Q: What is the target, and how does the starting design sit against it?

A: The target is an HTH cro/C1-type domain-containing protein from Levilactobacillus, possibly one domain of it. The design is a 70-residue minibinder with no reliably predicted placement on it. All structures and binding effects here are computed rather than measured.

Q: The target sequence is: MANISFDDFLNDRLNDPQERKLFEEANVKFEVGYQLYQARQKANLSRQQLAQKVGLSANDIGQIERGEEVPLKTLQQVANGLDLKLTWNLESIIS

The starting binder is: MSEEEKVLKEIKEILKFYTGEGKFKPISPEQRKKLRYLLALYEKGKITTEEFIELFKKFMEEFEKELKNQ

Modelled complex:
């Protein structure tokens, strides 16, 4: 462990398809949360203001932006409050 | 400070990066993928606390270099 870089560690583990799957799965909601964070900032809304607009709490907005597990309906609700269309696609992890 | 307290402190710093709270800017999507994966490995028990701390420090060294180049 002590003699390798983070990228070397990562590349070695990602040769395993199961680890590559975990890598991609661990980031799905984080990527959406980051995009929602950016959209909220561009709209000049606080977490509290967005929460009130969509019927959630400020803590809920924080949880979503940090990539915590929430129902897909909740993500759509927040995206709609920012005038965004939530879409997704599936990509092969192995190829 | 116990090893668990150190891990909690590191997790709090990771959460700050993910959310962009305070004045610290959000990290890139690629760096967040790496950090999220590292946290997942720790949470699933696939790496030890010592390994998590070491890997997080290596990640932060790279992240801080990228931040200075912005």
């Amino acid at each position: 462990m002590a003699n390798i870089s983070f990228d070397d560690f990562l590349n070695d583990r990602l040769n395993d398809p199961q680890e590559r799957k975990l890598f991609e799965e661990a980031n799905v909601k984080f990527e959406v949360g980051y995009q929602l964070y950016q959209a909220r900032q561009k709209a000049n809304l606080s977490r509290q203001q967005l929460a009130q607009k969509v019927g959630l709490s400020a803590n809920d907005i924080g949880q979503i932006e940090r990539g915590e597990e929430v129902p897909l309906k909740t993500l759509q609700q927040v995206a709609n409050g920012l005038d965004l269309k939530l879409t997704w696609n599936l990509e092969s992890i192995i190829s | 400070m116990s090893e668990e307290e150190k891990v909690l402190k590191e997790i709090k710093e990771i959460l700050k990066f993910y959310t962009g709270e305070g004045k610290f800017k959000p990290i890139s999507p690629e760096q967040r993928k790496k950090l999220r994966y590292l946290l997942a490995l720790y949470e699933k028990g696939k790496i030890t606390t010592e390994e998590f701390i070491e890997l997080f420090k290596k990640f932060m060294e790279e992240f801080e270099k990228e931040l200075k180049n912005q």

What is expected from mutating binder Leu15 to Trp, in helix 1, and loop residue Thr19 to Phe?

A: Binding is likely comparable to the start. Even with two aromatic side chains added, the placement stays uncertain, so no contacts can be assigned.

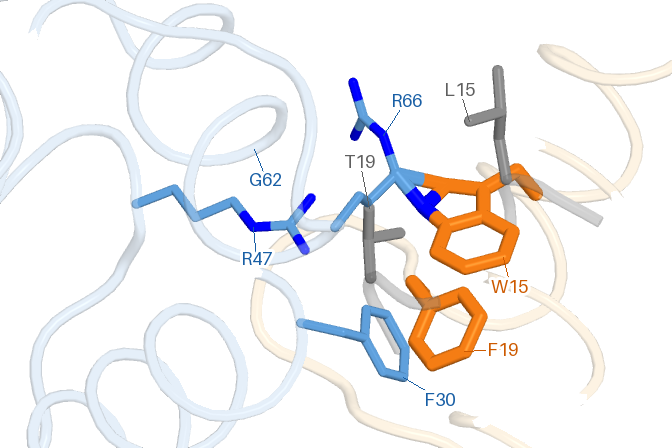
Leu15 to Trp and Thr19 to Phe with target Phe30, Arg47 and Arg66, showing old side chains in gray, new ones in orange and target residues in blue. Each close-up shows one of several predicted models, with close polar atoms joined by dashes; a bond that most other predictions lack is treated as absent in the text.

Q: Might Thr19 to Glu alone bind more poorly?

A: No, it should bind better, and it becomes the baseline. The binder now has a defined position, with the Glu19 backbone hydrogen-bonding to target Tyr37. Any residue has a backbone, so that bond hardly explains the gain; the acid may suit a region bearing target Arg40, Arg47 and Arg66.

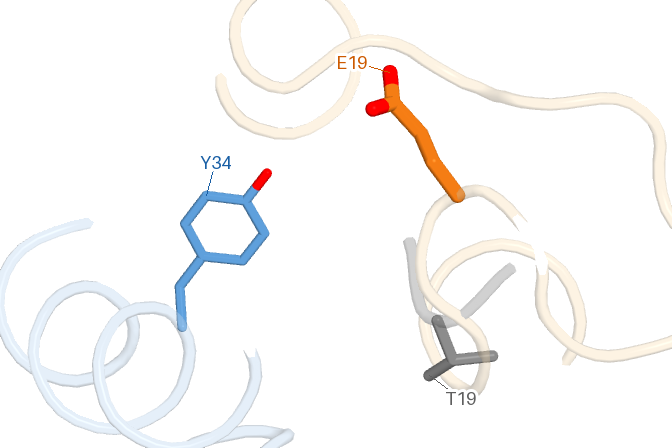
Thr19 to Glu with target Tyr34, the old binder overlaid on the new pose.

Q: How would you categorise Tyr18 to Gln with Lys46 to Tyr, both in loops?

A: As predicted to reduce affinity. Tyr18 lies against target Tyr34, Tyr37 and Glu65, hydrogen-bonding to the Glu65 backbone. Lys46 forms a salt bridge with target Glu19 and touches target Leu22. The variant loses its defined position, and either mutation could be responsible.

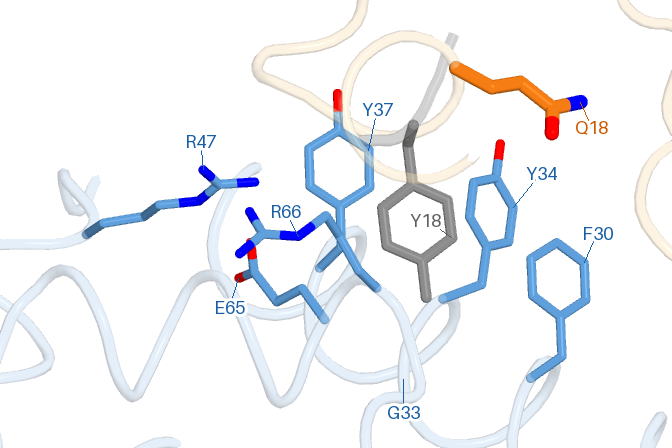
Tyr18 to Gln with target Tyr34, Tyr37 and Glu65.

Q: Could Glu54 to Asp, in helix 3, boost binding?

A: No, it likely stays level. Glu54 only grazes target Met1, and the shorter Asp makes no lasting contact. Binder Lys58 also loses its hydrogen bond to the target Ile4 backbone, apparently at little cost.

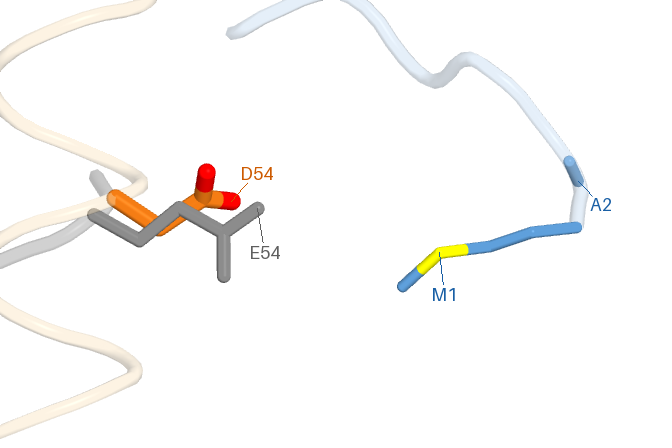
Glu54 to Asp with target Met1 and Ala2.

Q: What is the outlook for Tyr18 to Ile with Glu54 to Phe?

A: Binding is likely impaired. Phe54 rests against target Met1, and contacts appear with target Phe30, Tyr37 and Arg66. However, Ile18 keeps none of the tyrosine's contacts, and the Lys58 hydrogen bond goes. The losses plausibly outweigh the gains.

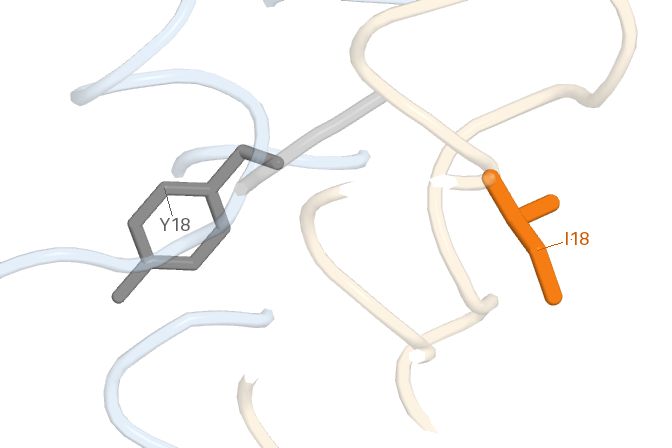
Tyr18 to Ile, the old binder overlaid on the new pose, with no target residue near enough to draw.

Q: Might binder Glu19 to Gln with Lys46 to Leu weaken binding?

A: Yes, poorer binding is expected. Gln19 loses the bond to target Tyr37 and just brushes target Arg47. Leu46 cannot form the salt bridge to target Glu19, and Tyr18 loses its hydrogen bond too. Either missing charge could matter.

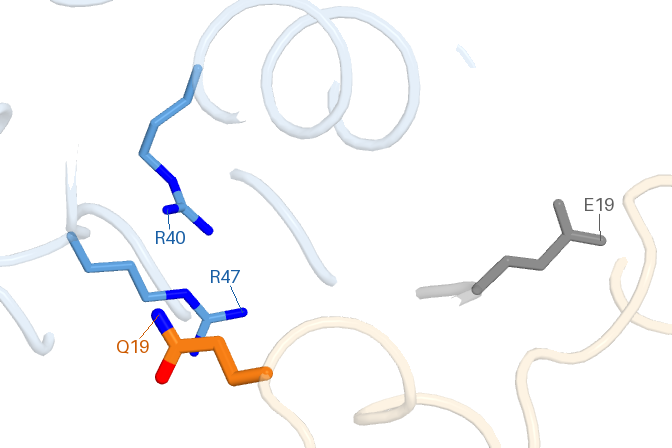
Glu19 to Gln with target Arg40 and Arg47, the old binder overlaid on the new pose.

Q: How do you class Lys16 to Arg, in helix 1, with Arg36 to Thr, in helix 2?

A: Affinity-neutral, by prediction. Arg16 keeps the contact with target Arg66 and adds a hydrogen bond to it through its own backbone. The smaller Thr36 retains target Phe30 but loses target Asn27. These changes may offset each other.

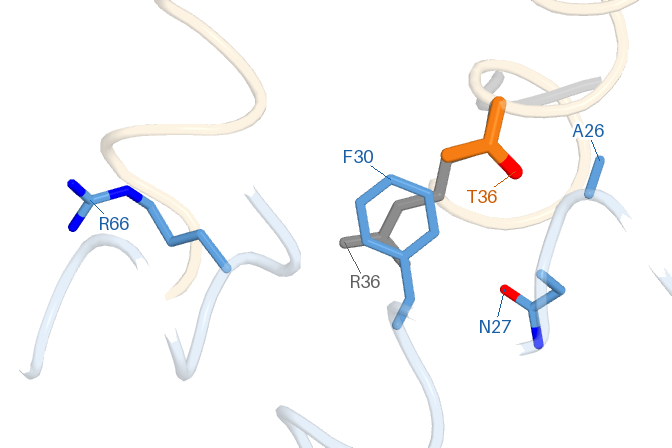
Arg36 to Thr with target Asn27 and Phe30.

Q: Could Lys34 to Ile, in helix 2, with Glu54 to Ser strengthen binding?

A: No, it likely weakens it. Ile34 still meets target Phe6 and Leu10 but gives up the lysine's salt bridge to target Asp7. Ser54, like Glu, only skims target Met1. Binder Leu38 and Leu55 also leave target Phe6. Lysine may fit because its carbon chain covers hydrophobic residues while its tip reaches an acid.

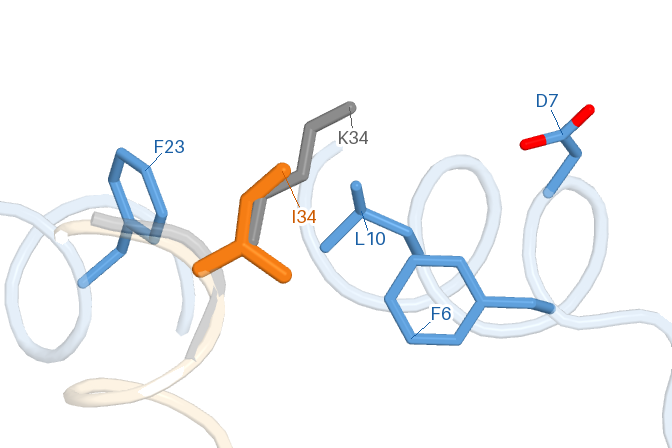
Lys34 to Ile with target Phe6, Asp7 and Leu10.

Q: What is predicted for binder Glu19 to Arg with Glu51 to Arg, in helix 3?

A: Likely weaker binding than the baseline. Glu19 bonds to target Tyr37 and Glu51 touches target Met1, but after both charge reversals the placement becomes uncertain. Repulsion between Arg19 and the target's arginines is one possible cause.

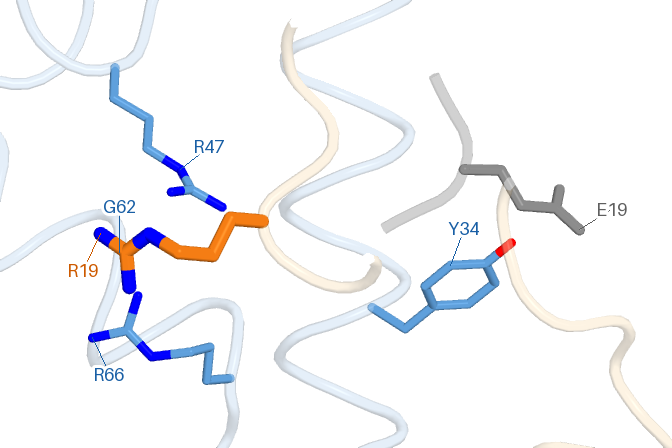
Glu19 to Arg with target Tyr34, Arg47 and Arg66, the variant overlaid on the earlier pose.

Q: Might Leu55 to Met, in helix 3, bind more poorly?

A: No, binding should be similar. Met55 loses target Met1 but keeps target Phe6 and Phe9, which seem to accept either aliphatic side chain. Binder Tyr37 loses a hydrogen bond to target Arg13, while binder Glu62 gains contact with target Phe6.

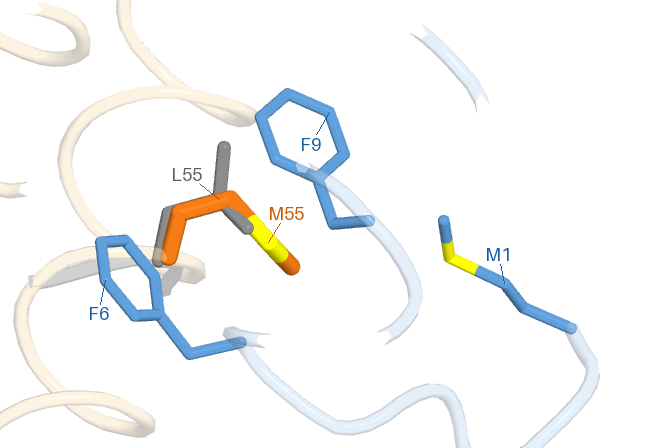
Leu55 to Met with target Met1, Phe6 and Phe9.

Q: Which category fits Glu51 to Trp with Leu55 to Phe?

A: Affinity-reducing, as modelled. Trp51 adds target Ala2 to its Met1 contact, and Phe55 trades target Met1 for Ile4 while keeping Phe6 and Phe9. Binder Arg36 leaves target Phe30, and the bond to target Arg13 disappears. The bulk may shift the binder, though the contacts give no clear cause.

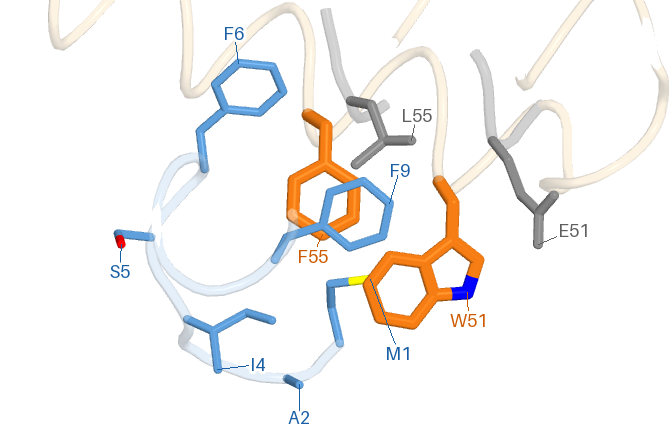
Glu51 to Trp and Leu55 to Phe with target Met1, Ala2, Ile4, Phe6 and Phe9.

Q: Could Tyr18 to Leu with Arg36 to Gln raise affinity?

A: No, a large drop is predicted. The binder no longer settles anywhere clearly. Both Tyr18's hold on the target tyrosines and Arg36's contacts with target Asn27 and Phe30 are disturbed. Since an earlier variant tolerates Thr36, position 18 is the likelier cause, but this is unproven.

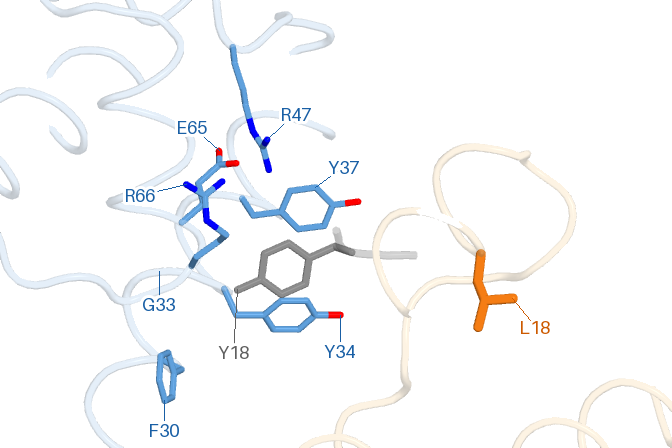
Tyr18 to Leu with target Tyr34, Tyr37 and Glu65, the variant overlaid on the earlier pose.

Q: How does Tyr18 to Trp compare with the baseline?

A: Binding is likely comparable. Trp18 preserves the contacts with target Tyr34, Tyr37 and Glu65, including the hydrogen bond. It seems to do the same job, and the baseline keeps Tyr.

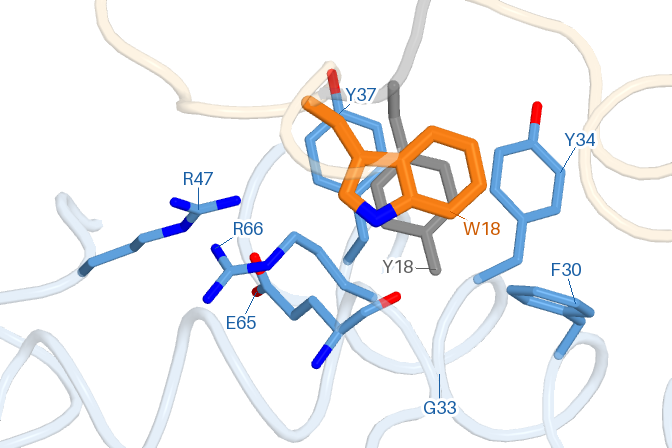
Tyr18 to Trp with target Tyr34, Tyr37 and Glu65.

Q: Might loop residue Glu21 to Pro, with Lys58 to Gln in helix 3, bind less well?

A: Yes, weaker binding is expected. Pro21 forfeits salt bridges to target Arg40 and Arg47. Gln58 loses the bond to the target Ile4 backbone, and Tyr18 leaves target Tyr37 and Glu65. As the Asp54 variant tolerates losing the Lys58 bond, the loop changes probably matter more.

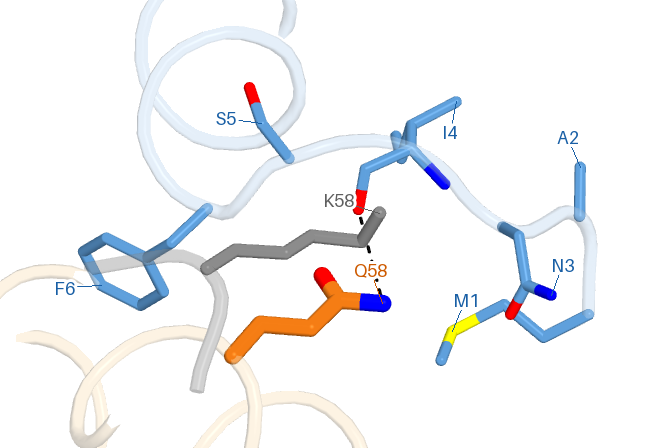
Lys58 to Gln with target Asn3, Ile4, Ser5 and Phe6.

Q: How would you classify Pro29 to Phe with Arg32 to Lys, both in helix 2?

A: As predicted to enhance affinity, making this the new baseline. Pro29 touches only target Tyr34, whereas Phe29 also spans target Phe30 and Glu31. Lys32 rests on target Phe30, where Arg32 merely grazes target Asn27. Binder Tyr18 and Lys33 also reach Phe30, and Lys33 pairs with target Glu31. Fuller coverage of this aromatic patch may explain the gain.

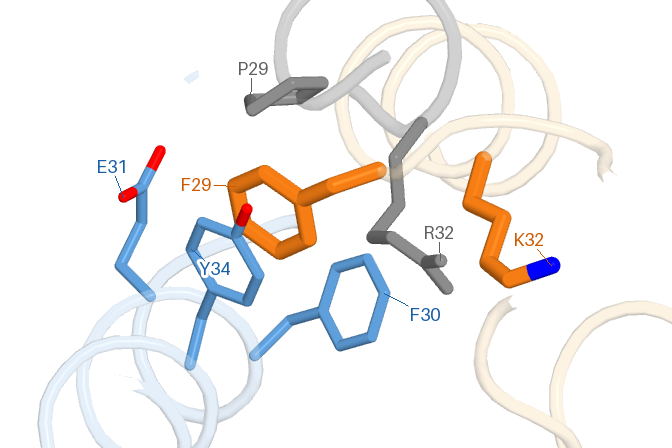
Pro29 to Phe and Arg32 to Lys with target Phe30, Glu31 and Tyr34.

Q: Could Leu15 to Glu with Phe29 to Met improve binding?

A: No, it likely reduces it. Position 15 only brushes target Arg66 either way. Met29 keeps just target Tyr34, and Tyr18 leaves target Phe30 and Glu65. This fits a benefit from the ring at 29 without isolating it.

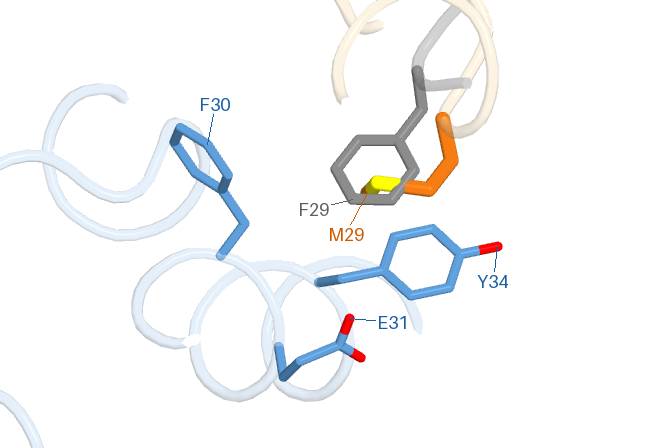
Phe29 to Met with target Phe30, Glu31 and Tyr34.

Q: What is expected of Lys33 to Leu with Lys34 to Tyr, in helix 2?

A: Binding is likely much impaired, and no dependable placement remains. In the baseline, Lys33 contacts target Asn27, Phe30 and Glu31, while Lys34 contacts target Phe6, Leu10 and Asp7. Neither replacement can form a salt bridge, so losing both charge pairs is a plausible reason.

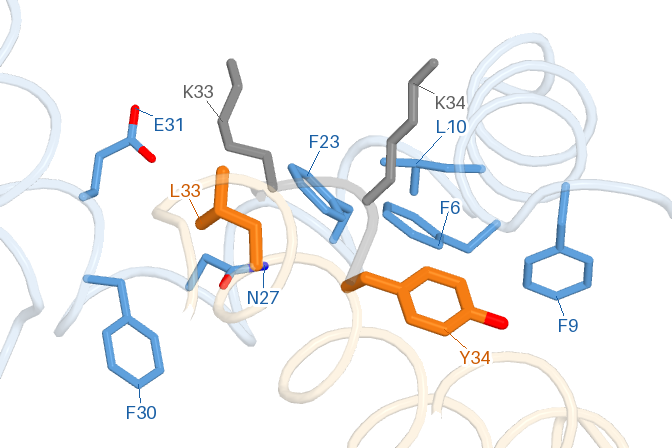
Lys33 to Leu and Lys34 to Tyr with target Phe6, Leu10, Asn27, Phe30 and Glu31.

Q: Might Tyr18 to Pro with Pro26 to Tyr, both loop positions, bind more poorly?

A: No, it should bind far better, and both mutations are kept. Pro18 retains target Tyr34, Tyr37 and Glu65 but loses target Phe30, Arg66 and the hydrogen bond. Position 26 has no lasting contact before or after. Binder Phe17 gains target Arg47, and binder Glu19 now touches and hydrogen-bonds to target Tyr34. Proline may hold the loop in a favorable shape, but these contacts do not fully explain so large a gain, and neither mutation is tested alone.

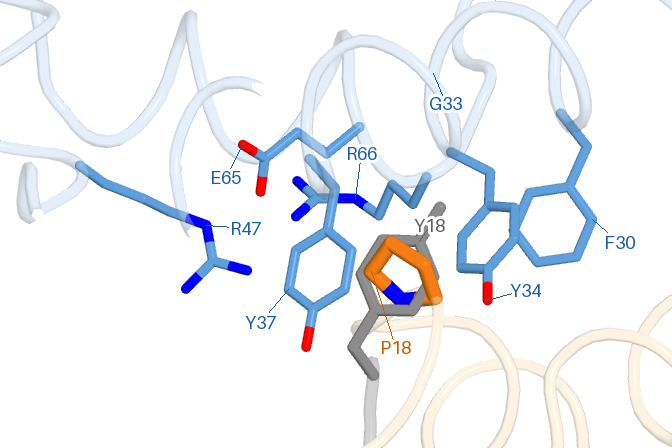
Tyr18 to Pro with target Tyr34, Tyr37 and Glu65.

Q: Which design is best overall?

A: That last variant, carrying Tyr18 to Pro, Thr19 to Glu, Pro26 to Tyr, Pro29 to Phe and Arg32 to Lys. It is predicted to bind far better than the start, with a confidently modelled interface.

Its sequence is: MSEEEKVLKEIKEILKFPEGEGKFKYISFEQKKKLRYLLALYEKGKITTEEFIELFKKFMEEFEKELKNQ

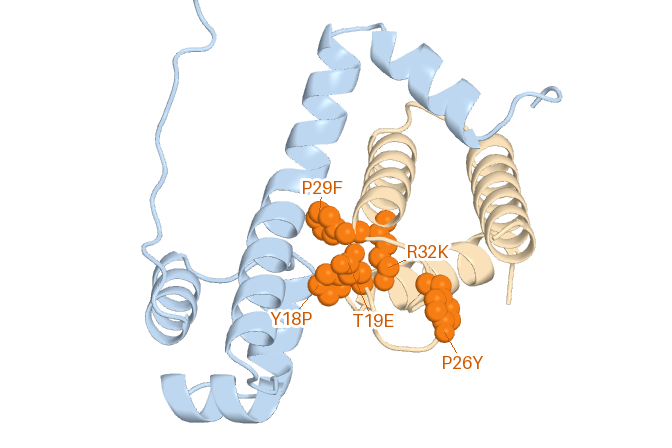
The final complex, with the target pale blue, the binder pale orange and side chains differing from the start as orange spheres.

Q: What does this target want from a binder?

A: The predictions favor a loop with Pro18 against target Tyr34 and Tyr37, Glu19 bonding to both, and Glu21 facing target Arg40 and Arg47. In helix 2, they favor an aromatic residue at 29 over target Phe30 and Tyr34, and lysines at 33 and 34 reaching target Glu31 and Asp7. Binder Tyr37, never varied, contacts target Leu10, Leu14, Leu22 and Phe23 and bonds to target Arg13 and Glu19. Binder Lys46 pairs with that same glutamate, and Leu or Met at 55 covers target Phe6 and Phe9.

They disfavor removing or reversing those charges, placing Gln, Ile or Leu at 18, and putting bulky aromatics at both 51 and 55. Each warning comes from paired mutations, so the blame on any single position remains an inference.